Interviewer: The starting design is an 80-residue minibinder against protein NrdI from Bartonella henselae.

The target sequence is: MGLIVYYSSATGNTEYFVSQLDQRLFKIDKKKPSMLVDEPYVLVVPTYADGEGKMAVPKAVIRFLNEDENRKLIRGVIGGGNRNFGRYYSLASKIIAEKCFVPCLYRFELRGTEEDIICVKKGLERFWKQLV

The starting binder is: QPPFFTEPGEPFQLNLLVQEVLKTGNFALGLKKLEAFQKEYPSFDIQSLIDAVKAGDLKLTEKRFEKIKEEYFKRELARQ

Backbone model:
């Protein structure tokens, strides 16, 4: 069992997904300027369309990762998205994975399927064991 | 249904190589792997890291890698 840090928009898709993983949860709150974790974690993040339809990393997630303590402890990223956004549907997780030198572990659509949950639960169990 | 974690990007590949050096102290093997990485990804500027590994200096190796990570994080974030 490990720590999931997540951001969820008003749709609640990401929150619905992570709530089924049987992991400890830490929600990024866009109203709090400095939130810190003190253990390794996997980030679950949706891709966000800005007011011009451009896919972007949510600002609250950027603020969270700007804290050195948080950036040193990220171990992987899981991306949520909507394939109606085309090839950029999980761009946020790809950007974060590249910027933080961690793997993008999985991508799911909307709030995820039962198969997504089963796959991610099994994958995380192995993933936590491989961390040193 | 996509598989869980099938393809690491080059930044994570680099992270794994550096962590192996830091854990084992095997600078000769680490240097060989890092030079292969540099050849495969020539636009990824890791020469300062390679120089630290050539010197056999664990603390310098860690410091140079942390600097590379910080510079890449700040550079890519500015493109947002």
């Amino acid at each position: 069992m490990g720590l999931i840090v997540y951001y969820s928009s008003a749709t609640g898709n990401t929150e619905y997904f992570v709530s089924q993983l049987d992991q400890r949860l830490f929600k990024i709150d866009k109203k709090k300027p400095s939130m810190l974790v003190d253990e390794p974690y996997v980030l679950v993040v949706p891709t966000y369309a800005d007011g011009e339809g451009k896919m972007a990393v949510p600002k609250a997630v950027i603020r969270f990762l700007n804290e050195d303590e948080n950036r040193k402890l990220i171990r992987g990223v899981i991306g949520g998205g909507n394939r109606n956004f085309g090839r950029y549907y999980s761009l946020a997780s790809k950007i974060i994975a590249e910027k933080c030198f961690v793997p993008c572990l999985y991508r799911f659509e909307l709030r995820g399927t039962e198969e997504d949950i089963i796959c991610v639960k099994k994958g995380l169990e192995r993933f936590w064991k491989q961390l040193v | 249904q996509p598989p869980f974690f099938t393809e690491p990007g080059e930044p994570f590949q680099l992270n794994l190589l550096v962590q192996e050096v830091l854990k084992t102290g095997n600078f000769a093997l680490g240097l060989k792997k890092l030079e292969a990485f540099q050849k495969e990804y020539p636009s990824f500027d890791i020469q300062s890291l390679i120089d630290a590994v050539k010197a056999g200096d664990l603390k310098l190796t860690e410091k140079r890698f942390e600097k590379i990570k910080e510079e890449y994080f700040k550079r890519e974030l500015a493109r947002q």

How does it sit?

Designer: All structures and outcomes here are computed predictions, with no assay behind them. The binder's N-terminal loop runs along target P103, L105 and Y106. Its first and fourth helices gather around target F101, and the end of the fourth reaches target L65, N66 and K99. This design is our reference until a candidate improves on it.

Interviewer: Binder F4 rests against target L105, Y106, V120, G123 and L124. Were the binder to carry F4T, how would it fare?

Designer: Likely worse than the reference, the prediction says. No reliable pose emerges, but threonine is presumably too small and polar to cover that largely hydrophobic patch.

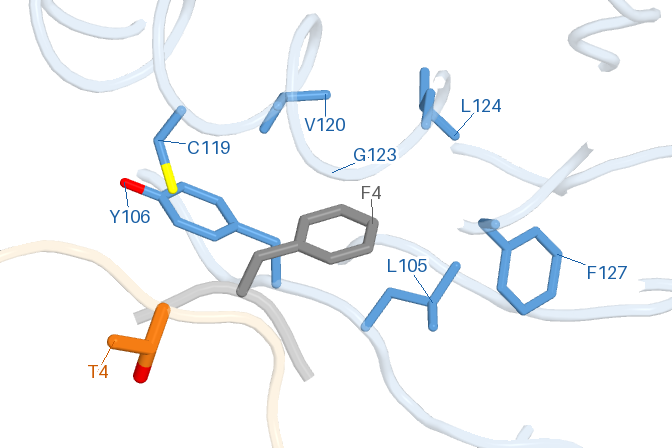
F4T, with the old side chain gray, the new one orange, and target residues including L105, Y106 and L124 blue. Only one of the repeated predictions is pictured each time, with dashes for its possible hydrogen bonds; the text goes by what most predictions agree on, which may be fewer bonds.

Interviewer: Binder F5 lies on target P103 and L105, with a backbone hydrogen bond to L105. Is F5I predicted to be the better binder?

Designer: No, predicted comparable, so F5 stays. Isoleucine loses the packing but keeps the backbone bond. New contacts may compensate: binder T6 meets target P103, and binder E7 bonds to the backbone of target C104 and forms a salt bridge with target R107.

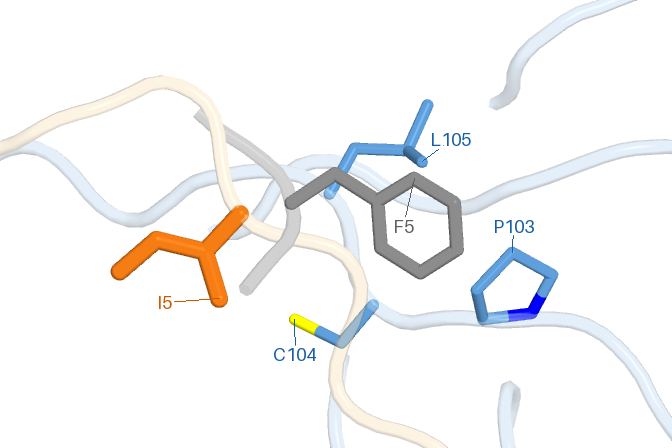
F5I beside target P103, C104 and L105.

Interviewer: Binder F12 covers target F101, V102 and P103, binder I68 grazes F101, and binder K74 has no steady partner. Hypothetically, would F12Y, I68M and K74E make binding worse or better?

Designer: Neither, as modelled, and the reference stands. Tyrosine covers the same residues, while M68 and E74 make no lasting contact, which probably explains the tie.

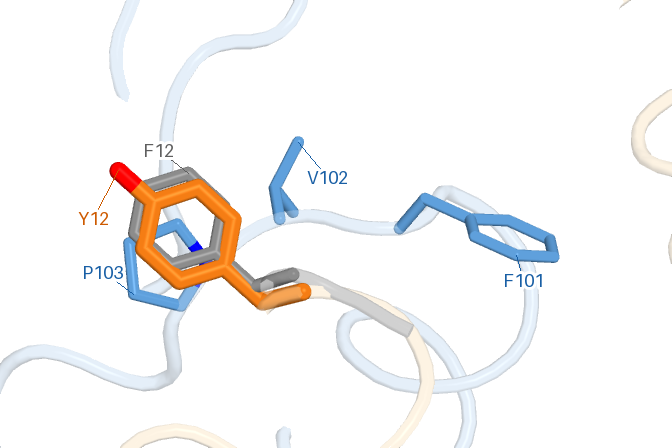
F12Y beside target F101, V102 and P103.

Interviewer: Binder K69 touches target F101, binder L77 meets target I62 and K99, and binder K23 has no stable contact. How would K23M, K69W and L77V fare?

Designer: Far worse in the prediction, with no dependable pose. Tryptophan might crowd the space around target F101, but the substitutions can't be judged separately.

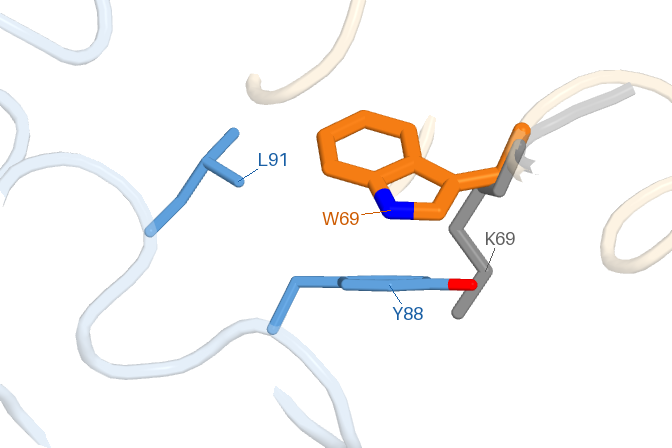
K69W with target Y88 and L91, the old binder laid onto the new pose.

Interviewer: Binder F4 and F5 both lean on target L105, while binder F73 contacts target L65, N66, R71, K99 and C100. Is a candidate with F4N, F5V and F73D predicted to bind better?

Designer: No, predicted far worse, and it cannot be placed with confidence. Removing three aromatic rings, two for polar groups, probably strips hydrophobic contact from both ends of the interface.

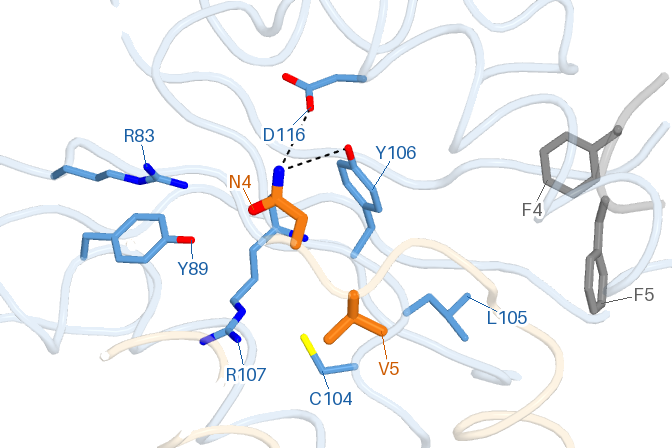
F4N and F5V with target L105, Y106 and R107, the old binder laid onto the new pose.

Interviewer: Back to binder F4, on the patch around target V120 and L124. Would F4H make binding worse or better?

Designer: Worse, by prediction. Histidine only skims target L105, G123, R126 and Q130, and binder Q1 loses target Y106 and E115. A ring alone seems insufficient when it is smaller and more polar.

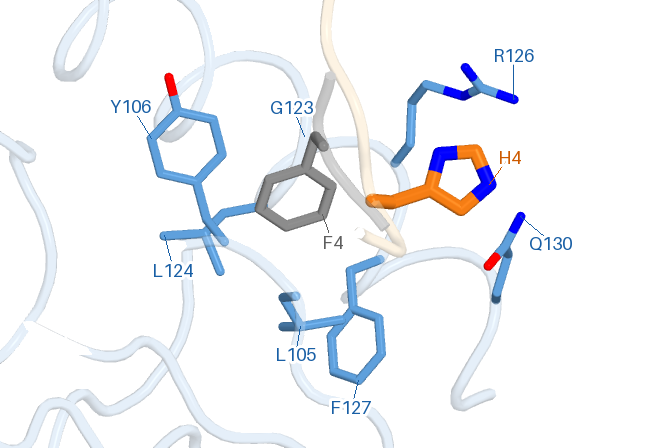
F4H near target L105, G123, R126 and Q130.

Interviewer: Binder F12 lies over target F101 to P103, binder F73 sits between target N66 and C100, and binder E76 meets target K99. How would F12A, F73W and E76D fare?

Designer: They are predicted to bind better, and all three enter the reference. W73 keeps the old ring's contacts and adds a hydrogen bond to target N66, a plausible gain from its indole NH. A12 retains target V102 and P103, and D76 just brushes target K99. This candidate alone can't assign the credit.

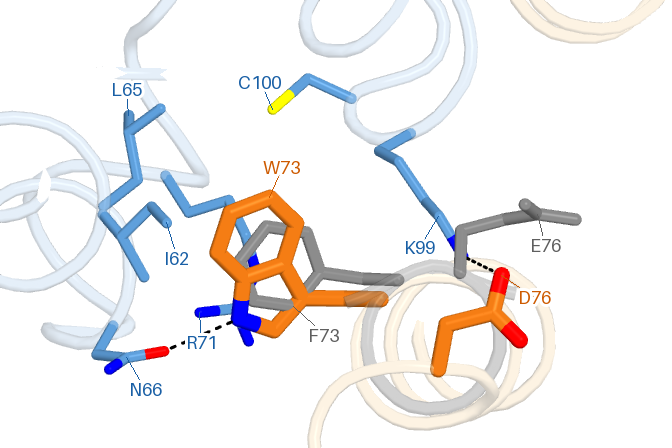
F73W and E76D among target L65, N66, R71 and K99.

Interviewer: Binder P3 grazes target L105 and Y106, binder F4 fills its hydrophobic patch, and binder Y72 touches target F101 and bonds through its backbone to target K99. Are P3L, F4K and Y72I predicted to improve binding?

Designer: No, probably worse, though that prediction is uncertain. The pose shifts, with L3 on target R126 and K4 on target Y106 and C119, while I72 keeps the tyrosine's contacts. Lysine's charge may suit the old phenylalanine site poorly.

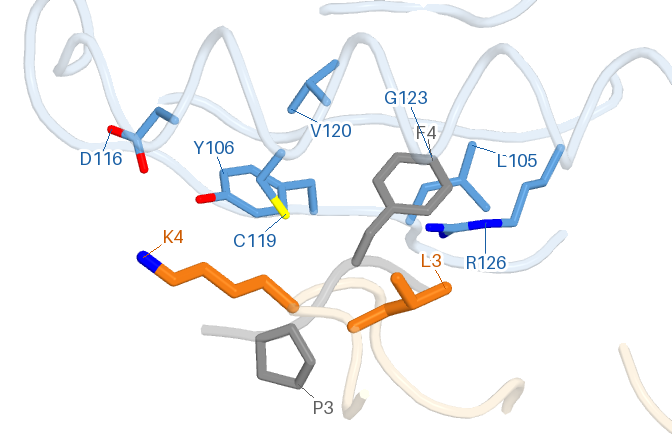
F4K and P3L near target Y106, C119 and R126.

Interviewer: Binder A12 touches target V102 and P103, binder T61 has no steady contact, and binder E70 sits near the like charge of target D68. Would A12R, T61F and E70S make binding worse or better?

Designer: Far worse, as computed, with no trustworthy pose. Arginine may fit badly against that nonpolar surface, or F61 may disturb the binder's fold, but the cause is unresolved.

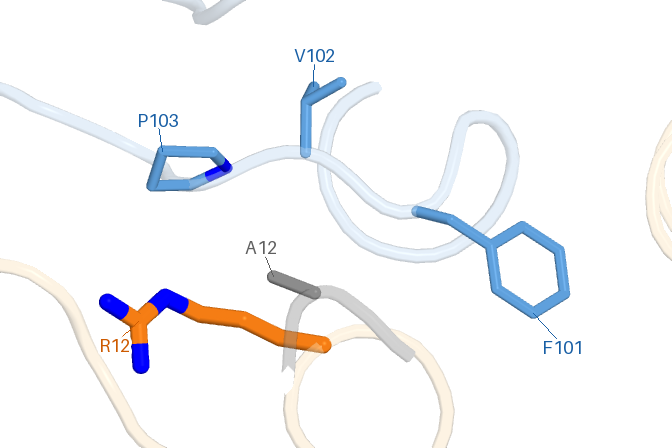
A12R beside target F101, V102 and P103.

Interviewer: Binder F4 lies against target L124, binder W73 bonds to target N66, and binder D76 brushes target K99. How would F4H, W73F and D76E fare?

Designer: The prediction is far worse than the reference, with no settled pose. F4H is already unfavorable alone, and removing the indole may weaken a second anchor.

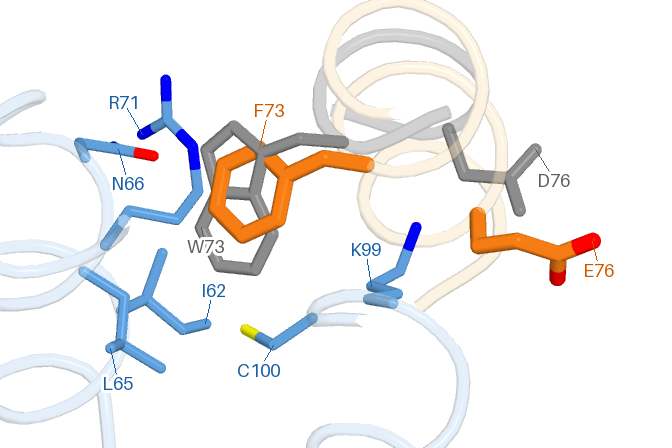
W73F and D76E among target N66, R71 and K99.

Interviewer: Binder P2 rests on target Y106, binder N15 bonds to the backbone of target F101, and binder L77 grazes target I62. Are P2F, N15S and L77H predicted to give a better binder?

Designer: No, predicted worse. S15 keeps the bond and H77 makes only glancing contacts. F2 spreads over the target helix from C119 to R126, while binder F4 loses target V120 and binder Q1 loses contacts too. The added ring may unsettle its neighbors, though it isn't tested alone.

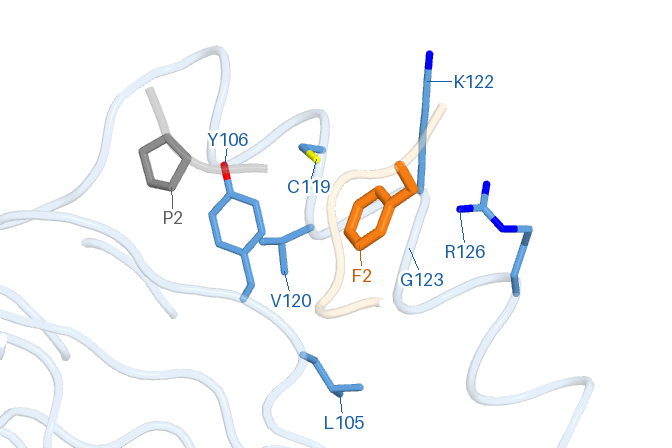
P2F with target Y106, C119, V120 and R126, the old binder laid onto the new pose.

Interviewer: Binder W73 nestles among target L65, R71, K99 and C100 and bonds to target N66. Would W73F alone make binding worse or better?

Designer: Worse, in the prediction. Phenylalanine touches the same residues but cannot make that hydrogen bond. This isolates a benefit from tryptophan, probably through the bond and its broader ring.

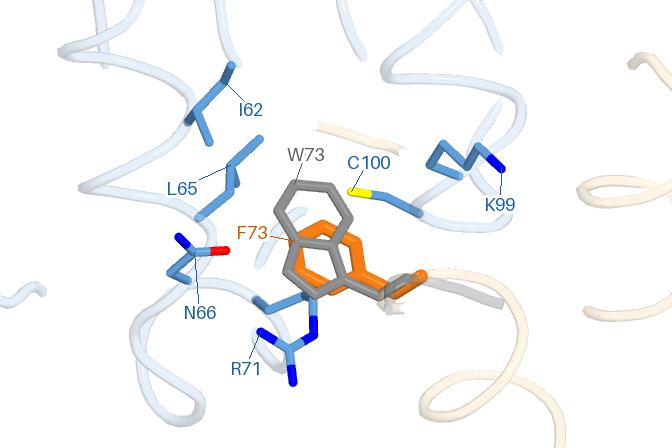
W73F among target L65, N66, K99 and C100.

Interviewer: Binder P11 touches target E98 and F101, and binder F44 also meets F101. How would P11S and F44L fare together with W73F, at the target N66 site?

Designer: Likely worse than the reference, as modelled. S11 bonds to the backbone of target E98, L44 has no steady contact, and F73 again lacks the bond to target N66. W73F could be enough to explain the drop.

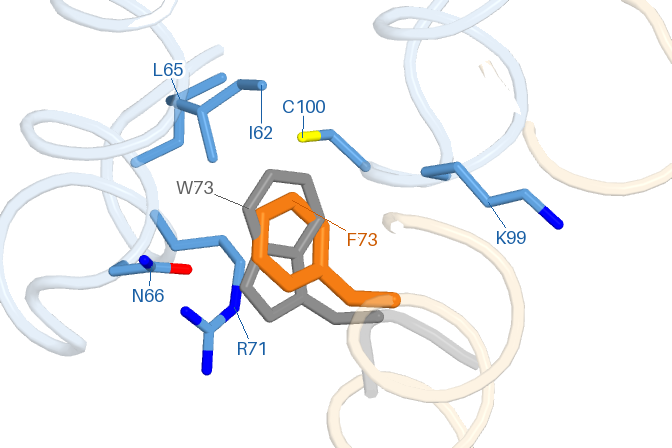
W73F with target I62, N66, R71 and K99.

Interviewer: Binder P11 sits on target E98 and F101, binder K59 has no regular partner, and binder E66 hardly reaches target K72. Are P11Y, K59A and E66W predicted to bind better?

Designer: Yes, predicted better, and all three are carried forward. Y11 keeps proline's partners and W66 lies across target D68, R71 and K72, although binder F44 leaves target F101. The added surface may help, but no single substitution can claim the gain.

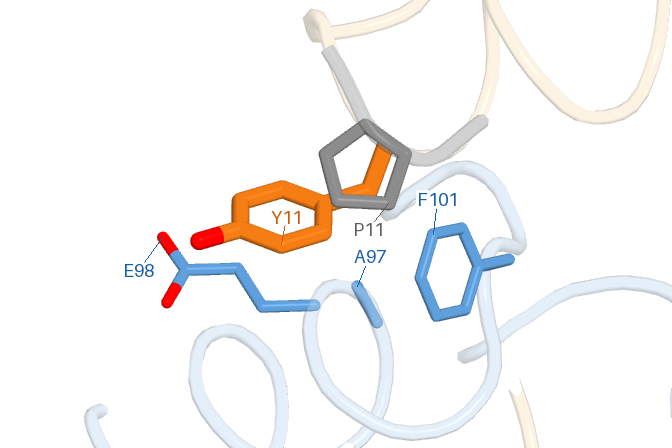
P11Y beside target A97, E98 and F101.

Interviewer: Binder P2 contacts target Y106, binder F5 covers target P103 and L105, and binder K23 now grazes target V132. Would P2E, F5M and K23M make binding worse or better?

Designer: Worse, by prediction, even though E2 forms salt bridges with target R83 and R107, and M5 keeps its site and adds target F127. M23 has no stable contact, and binder N15 loses its bond to target F101. That loss, or a looser loop without proline, may outweigh the gains.

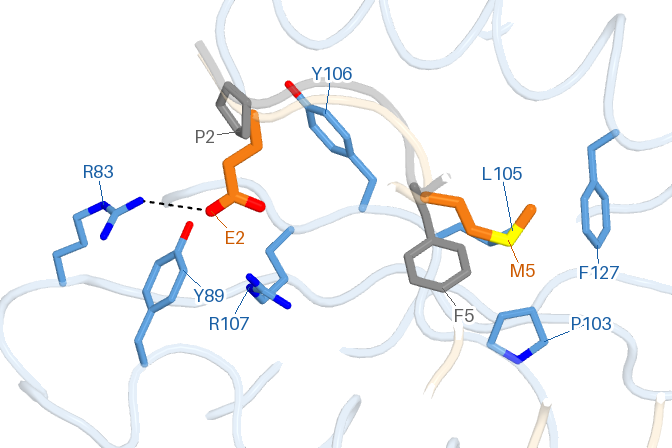
F5M and P2E near target R83, L105, R107 and F127.

Interviewer: Binder Y11 leans on target E98 and F101. Were the binder to carry Y11S, how would it fare?

Designer: It is expected to be on par, so Y11 stays. Serine still touches target F101 and bonds to the backbone of target E98. The large ring appears dispensable here.

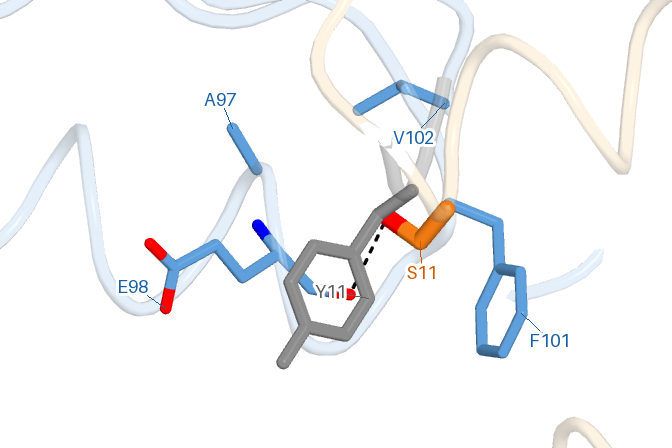
Y11S beside target E98, F101 and V102.

Interviewer: Binder W66 spans target D68, R71 and K72. Is W66E predicted to be the better binder?

Designer: No, predicted comparable, and W66 remains. Glutamate only brushes target K72, so the tryptophan's packing seems to add little. Neither Y11 nor W66 looks individually necessary, and the contacts leave their earlier gain alongside K59A unexplained.

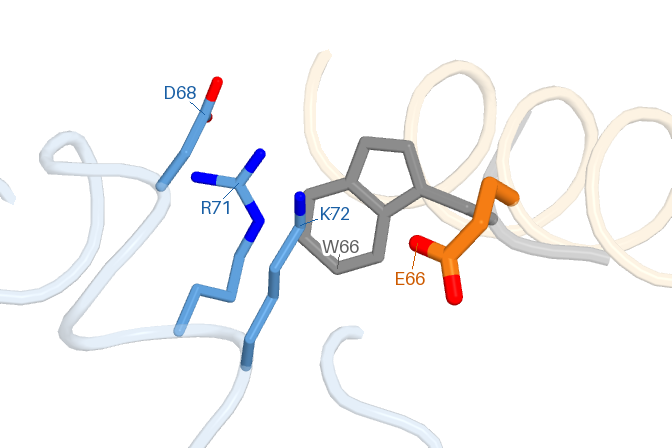
W66E beside target D68, R71 and K72.

Interviewer: Binder P2 sits against target Y106. Would P2L alone make binding worse or better?

Designer: Worse, as computed. Leucine still meets target Y106, while binder Q1 trades its packing on target E115 for a bond to that residue's backbone. Proline's rigidity may be what matters, which would also fit the candidates carrying P2F and P2E.

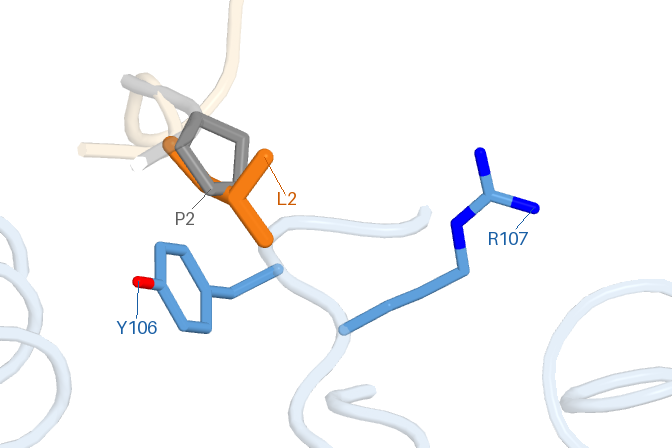
P2L beside target Y106 and R107.

Interviewer: Binder L77 now makes only faint contact with target K99. How would L77Y fare?

Designer: Slightly better in the prediction, so it joins the reference. Tyrosine settles against target I62, perhaps because it reaches farther than leucine, although binder Y72 loses its backbone bond to target K99.

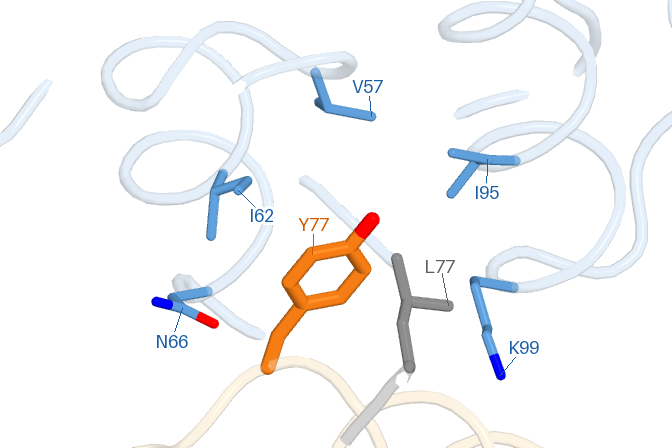
L77Y with target I62, N66 and K99, the old binder laid onto the new pose.

Interviewer: Which design comes out best overall?

Designer: The one carrying P11Y, F12A, K59A, E66W, F73W, E76D and L77Y. It is predicted to bind far better than the start, with moderate confidence in the modelled interface.

Its sequence is: QPPFFTEPGEYAQLNLLVQEVLKTGNFALGLKKLEAFQKEYPSFDIQSLIDAVKAGDLALTEKRFWKIKEEYWKRDYARQ

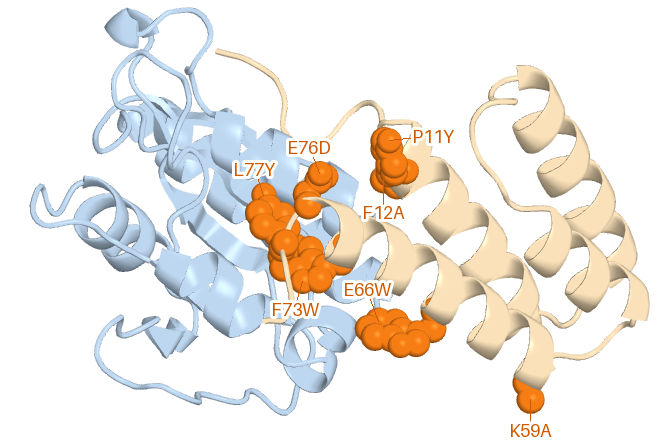
The whole final complex, with the target pale blue, the binder pale orange, and side chains that differ from the start as orange spheres.

Interviewer: What does this target want from a binder?

Designer: The predictions favor two aromatic anchors. One is phenylalanine at binder position 4, on the patch formed by target L105, Y106, V120, G123 and L124. The other is tryptophan at binder position 73, lying among target L65, R71, K99 and C100 and hydrogen bonding to target N66. They also favor proline at binder position 2, against target Y106. Binder position 5 accepts phenylalanine or isoleucine, both keeping the backbone bond to target L105.

Between the anchors, binder Y11, N15, F65, K69 and Y72 surround target F101. The binder has some latitude: position 11 takes tyrosine or serine, position 12 appears to take alanine or an aromatic ring, and position 66 takes tryptophan or glutamate. Tyrosine at 77 adds a little, next to target I62.

The predictions argue against small, polar or charged side chains at binder position 4, replacing the proline at 2, and shrinking the tryptophan at 73. A12R, K69W and F73D deserve caution, though each appears only alongside other substitutions. Extra contacts, even salt bridges, do not by themselves mean better predicted binding.